# A minibinder for a DUF6099 family protein

Our target was a DUF6099 family protein from the Streptomycetaceae, or possibly a single domain of it.

The target sequence: MDAVRLVESMRHALKGARGEQELLAEAWEAQALAEAVVGRLLPDEMRPTGPPGTGRAAPRRAAMLTGVREPATALRDLRDLLSELGVVLVSAACSVEDESLYWQCIEALDAAADSRDHVCALLRDATAGGDRQRSGT

The starting minibinder, 66 residues long: SEKLSEKEYKEEVQIIVKALIEALKLGDKEAIDELLDKLVELKKNNDYESFDRFFDRIIEVFKKNQ

In silico complex, binder last:
Amino acid sequence: MDAVRLVESMRHALKGARGEQELLAEAWEAQALAEAVVGRLLPDEMRPTGPPGTGRAAPRRAAMLTGVREPATALRDLRDLLSELGVVLVSAACSVEDESLYWQCIEALDAAADSRDHVCALLRDATAGGDRQRSGT
Amino acid sequence: SEKLSEKEYKEEVQIIVKALIEALKLGDKEAIDELLDKLVELKKNNDYESFDRFFDRIIEVFKKNQ
């Protein structure tokens, strides 16, 4: 499935999440999708080696990614998705009484923030490249 | 001025976060800046280590979403 379609599916799932457990599951799905898209848009020599994530099941939506037909659109949609996710996770962290769930929200926030930084860095390079086209094909 | 208990501090943070969310929906950047300043003042008087990472993430989320 193309990246833009997967991001839209992810946005609907995030809006429909009920309670902290479902929200945290969707947060990790969104973060993994963002990193999968970023990974496809980076040159191979700049990509990190395979994920060290032992003990976590493969993310469902990231595994469905087959291509990125519209990179700038996908990156903007991911930026917006991860921004919305950040707001929702902040709200959840404020509301939870359970300390374990609180720290899970903080961990998910950290991961989403890092992935958003990756997405925004690529998006800045794409827009800056349009203004500073270097010679060479 | 007055130090809050950890529970009272979390409740005050929650009030500010709810207001930040509403200001973000309205696109009110000035309100966001004012609310973030209130959050910084709240932390100065009520430094709870368990909230340090969360506090930094709140500021980042609302500054980057403007």

The site was mostly helical. It included a largely nonpolar patch made of the target's V87, V90, A93, C94, Y102, I106 and L109, with S83 and the charged E107, D110, R116 and D117 around it. The binder met this surface with helices 1 and 3. Throughout, positions up to 66 are the binder's, and higher numbers are the target's.

Every structure here, and every gain, loss or tie, was computed rather than measured. Each mutant was built from, and compared with, the best design so far, which I'll call the reference.

## Helix 3 and the polar rim

Due to N65→R, at the end of helix 3, the predicted interaction was severely undermined. The asparagine had hydrogen-bonded to the target's S83. Arginine still lay against S83 and reached V87, but the bond was gone, which suggests that a short polar side chain suited this spot better.

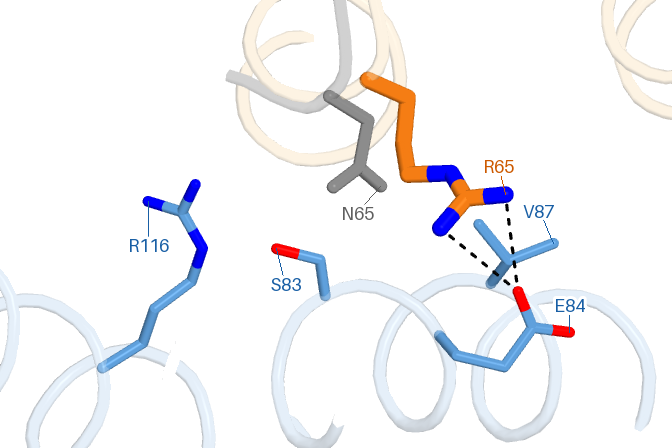
N65→R near the target's S83, V87 and R116, with the old side chain gray, the new one orange and target residues blue. Throughout, dashed lines are the polar contacts of just the one model drawn; a bond that most other predictions lack is treated as absent in the text.

The R53→V mutant came next, and it was predicted to be the weaker binder. R53 had rested on the target's I106 and formed a salt bridge with D110. Valine, short and uncharged, only grazed I106 and could not replace that bridge. The binder's F54 and R57 each lost some packing as well.

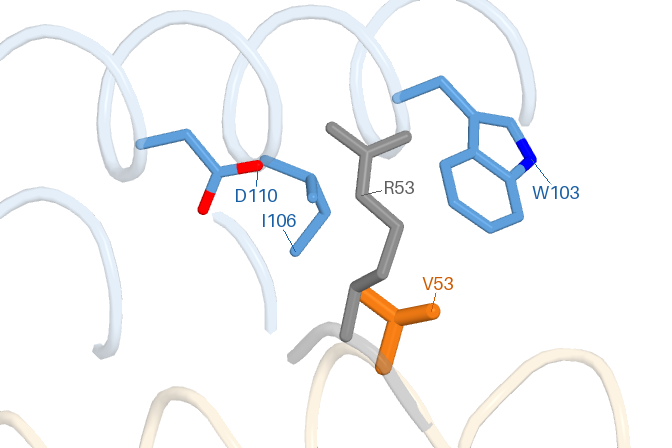
R53→V with the target's W103, I106 and D110.

K64→N probably left the binder gripping more tightly, by the computed estimate. The lysine had paired with the target's D117, but it also sat close to the positive R116. Asparagine kept the packing on R116 without the charge, and the binder's N65 gained contact with V87. Relief from repulsion apparently outweighed the lost salt bridge. This mutant became the reference.

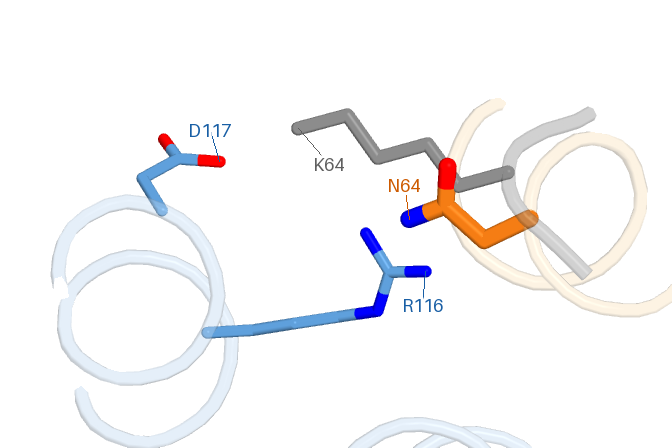
K64→N with the target's R116 and D117.

With L24→F and R57→K together, the target was expected to be held far more weakly. Phenylalanine pressed on V87, which leucine had only brushed. Lysine kept the salt bridge to D110 but no longer reached A113, and the binder's F51, F54 and N64 lost packing. Either substitution could have been responsible.

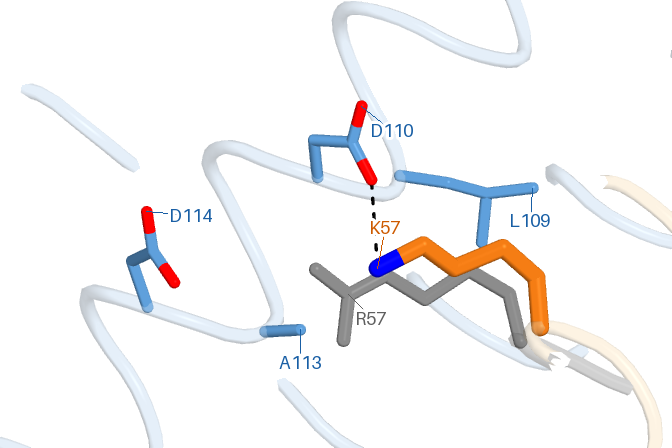
R57→K with the target's L109, D110, A113 and D114.

Due to L24→E and R53→T, the modelled interaction was greatly weakened. Glutamate made no lasting target contact. Threonine stayed on I106 but gave up the salt bridges that R53 made in this reference, to E107 and D110. That echoed the valine result, although a new charge at position 24 may also have hurt.

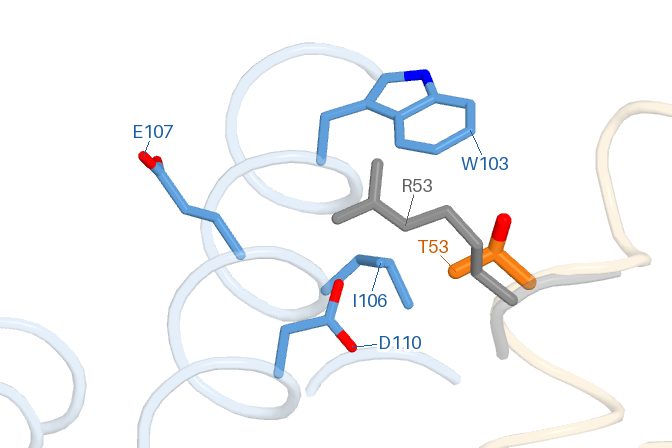
R53→T with the target's W103, I106, E107 and D110.

## The margins of the nonpolar patch

The F62→Y mutant, in helix 3, was predicted to be a much weaker binder. Phenylalanine had only skimmed the target's V87 and V90, and tyrosine skimmed V87 alone. So small a change in contacts hardly explained the result. Perhaps the added hydroxyl was unwelcome in nonpolar surroundings.

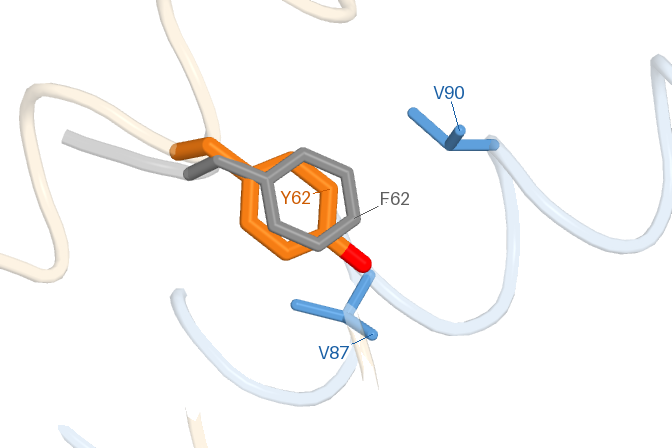
F62→Y with the target's V87 and V90.

F51→Y with F62→M probably left predicted binding about as tight as before. Position 51 eased away from the target's Y102, and methionine made no persistent target contact. Position 62 therefore seemed not to need a ring, or even to touch the target. I carried on with the same reference.

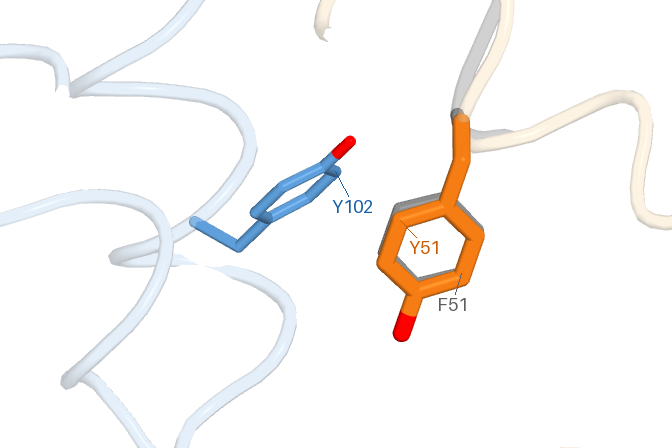
F51→Y beside the target's Y102.

With F62→Q, the computed hold on the target was far weaker. Glutamine, like methionine, had no regular contact with the target, but this time the binder took a different pose. Taken together, the three replacements suggested that position 62 needed to stay nonpolar, possibly to support the binder's own core.

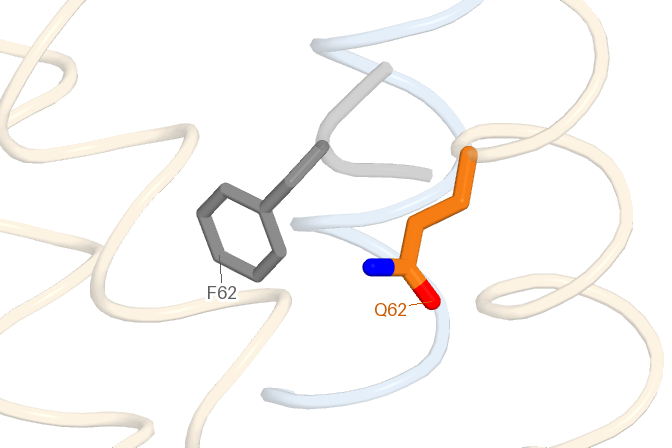
F62→Q, with the reference overlaid on the mutant and no target residue near enough to draw.

## The surface around C94

Due to Q14→K in helix 1 and F54→L in helix 3, the predicted interaction was reinforced. Lysine added packing on the target's S95 to that on C94. Leucine kept C94, Y102 and I106 but let go of V90, A93 and L109. Meanwhile the binder's K10 gained a hydrogen bond to the backbone of A93, and I21 settled on V87. The smaller leucine may have let helix 1 seat better, though neither substitution was tested alone. Both went into the new reference.

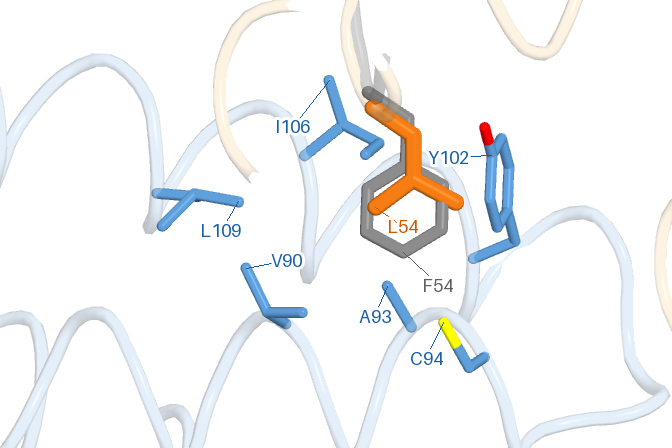
F54→L with the target's V90, A93, C94, Y102, I106 and L109.

The K14→N mutant was predicted to be neither stronger nor weaker. Asparagine kept C94 and dropped S95, while the binder's K10 picked up Y102. A positive charge at position 14 seemed unnecessary.

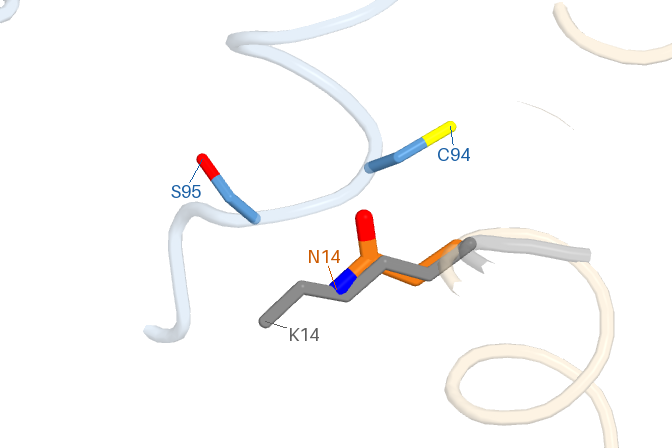
K14→N with the target's C94 and S95.

K14→R probably left the modelled grip just as tight. Arginine also lay on C94 without S95, so this position appeared to accept polar side chains of quite different lengths. The reference kept its lysine.

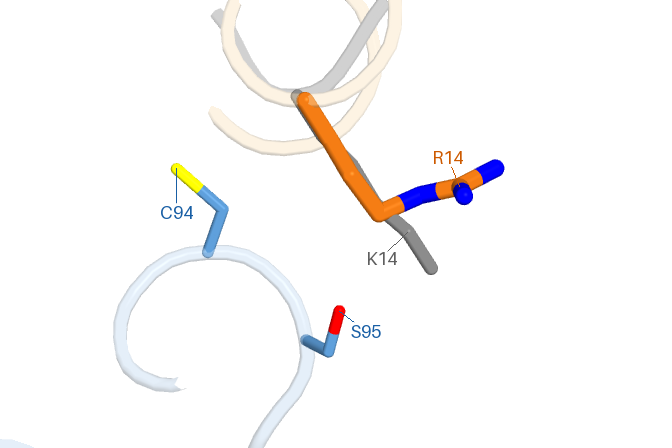
K14→R with the target's C94 and S95.

## Across helices 1 and 3

With R57→L, the target was expected to be held about equally tightly. Leucine gave up the salt bridge to D110 and the contact with A113, but packed on I106, L109 and D110, and the binder's V61 regained V90. Nonpolar packing plausibly made up for the lost charge pair. The reference stayed as it was.

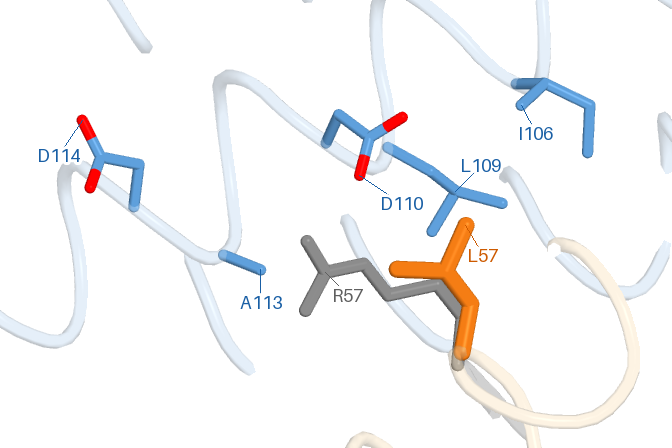
R57→L with the target's I106, L109, D110, A113 and D114.

Due to K10→E and V13→E, both in helix 1, the predicted interaction was badly undermined. K10 had lain on C94 and hydrogen-bonded to the target backbone at A93 and V96, which glutamate's carboxylate could not do in the same way. V13 had just brushed C94. The binder moved to another pose, with E10 paired to the target's R79 and E13 to R116. New salt bridges evidently did not compensate for the original fit.

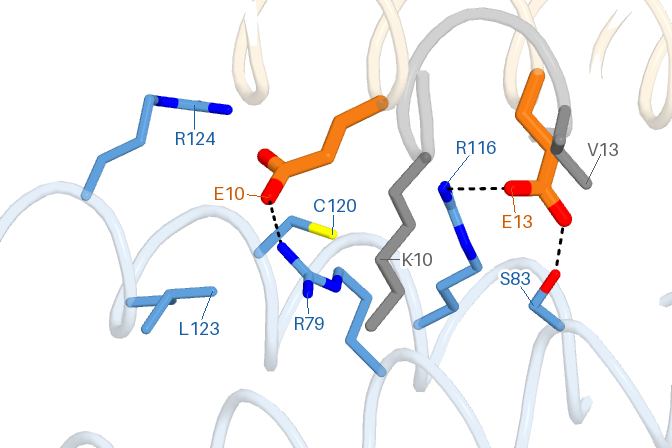
K10→E and V13→E, with the reference overlaid on the mutant, near the target's R79, S83, R116 and C120.

The mutant carrying V17→A and R57→H was computed to be the weaker binder. Valine had packed on the target's V90 and C94, which alanine could scarcely reach. Histidine traded the salt bridge for a hydrogen bond to D110 and lost A113. Since leucine had been tolerated at 57, I suspected the gap at 17, but the pair could not separate the two.

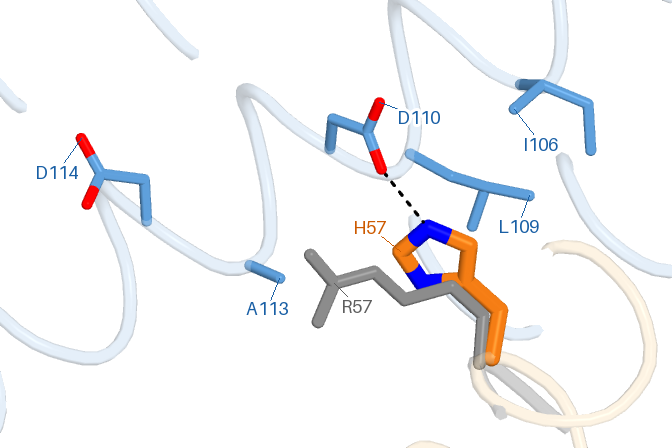
R57→H with the target's I106, L109, D110, A113 and D114.

E2→N probably left predicted binding unchanged. Neither side chain, in the loop at the binder's N-terminus, made steady contact with the target, so there was little to gain or lose.

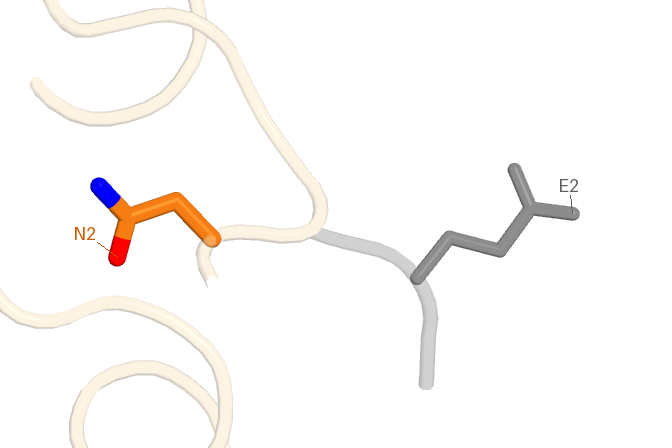
E2→N, with the reference overlaid on the mutant and no target residue within drawing range.

With I58→E, the predicted hold was far weaker. Isoleucine had packed on the target's V90, in the middle of the nonpolar patch. The mutant could not be placed on the target with confidence, so I cannot describe its contacts, but burying a carboxylate there would likely be costly.

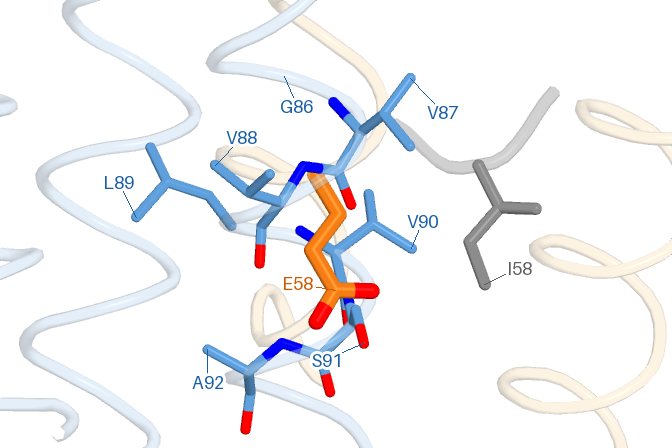
I58→E, with the mutant overlaid on the reference pose, by the target's G86, V87, V90 and S91.

Due to K14→R and N64→S, the sequence changed while the modelled interaction was essentially undisturbed. Arginine again kept only C94. Serine made just glancing contact with R116, and the binder's N65 came away from S83. That was a useful caution, because losing the S83 bond could not by itself explain the earlier N65→R result.

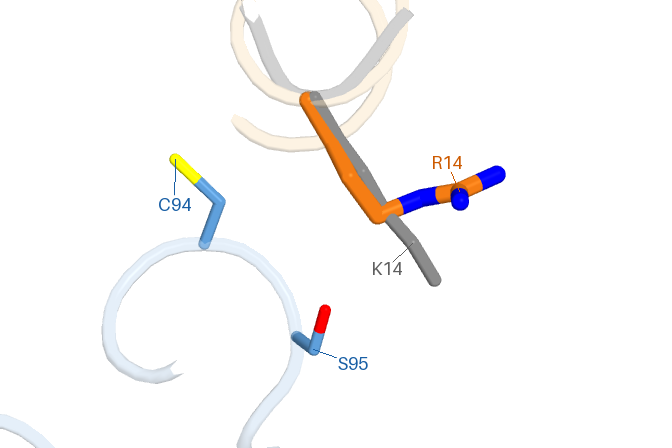
K14→R, from the double mutant, with the target's C94 and S95.

The N64→Q mutant was predicted to bind neither more nor less strongly. The longer glutamine kept the packing on R116 and added a hydrogen bond to it, with no evident benefit. Being uncharged seemed to matter more here than any particular bond. The reference was retained.

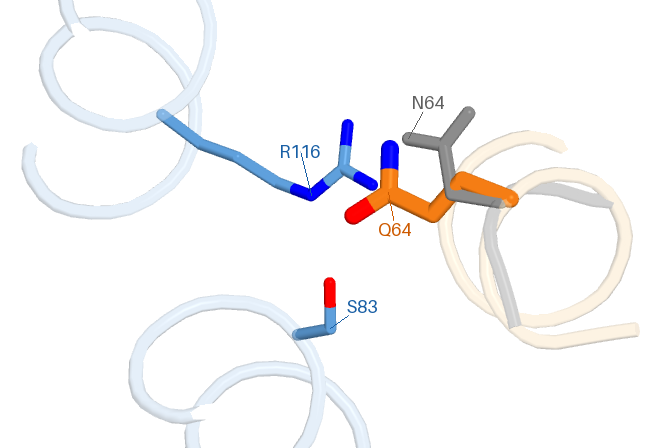
N64→Q with the target's S83 and R116.

K10→Y with I58→Y probably left the binder attached far less tightly in the model. Y10 lay on the target's Y102, giving up the backbone hydrogen bonds and C94. Y58 reached L109 as well as V90, but the binder's V17 lost V90, and I21 shifted from V87 to S91. The two rings may have displaced helix 1, though their effects could not be separated.

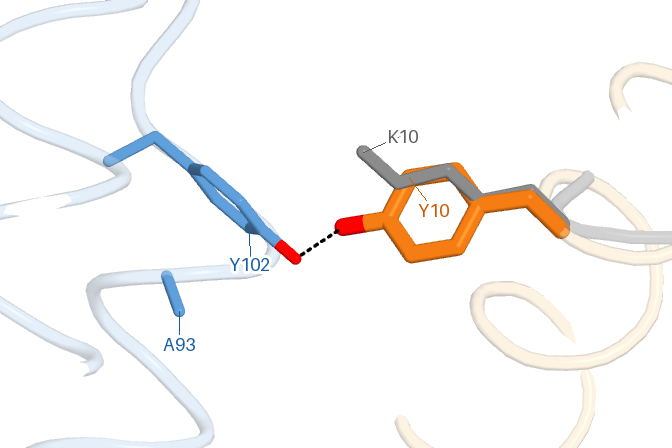
K10→Y, with the reference overlaid on the mutant, near the target's A93 and Y102.

## The interface as a whole

The best design carried K64→N, Q14→K and F54→L. It was predicted to bind better than the start, and its interface was modelled with confidence.

Its sequence: SEKLSEKEYKEEVKIIVKALIEALKLGDKEAIDELLDKLVELKKNNDYESFDRLFDRIIEVFKNNQ

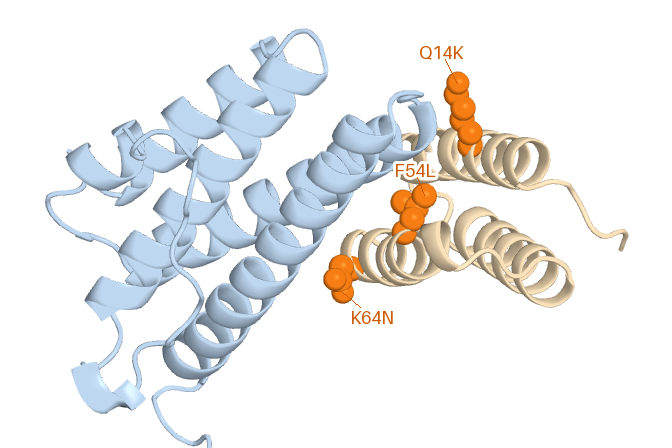
The final complex, with the target pale blue, the binder pale orange and the side chains changed from the start as orange spheres.

So what did this target want? The predictions favored aliphatic side chains over its nonpolar patch, with the binder's V17, I21, L54, I58 and V61 covering V87, V90, C94, Y102 and I106. Beside them, position 62 did best as phenylalanine or methionine. They also favored keeping K10 against the backbone of A93 and V96, although that lysine was only ever replaced alongside another residue.

At the rim, they favored arginine at 53 facing D110, arginine or leucine at 57, an uncharged polar residue at 64 beside R116, and asparagine over arginine at 65. Position 14 accepted lysine, arginine or asparagine. What they disfavored was a charge at 58, a polar group at 62, a short side chain at 53, and a positive charge at 64 against the target's R116.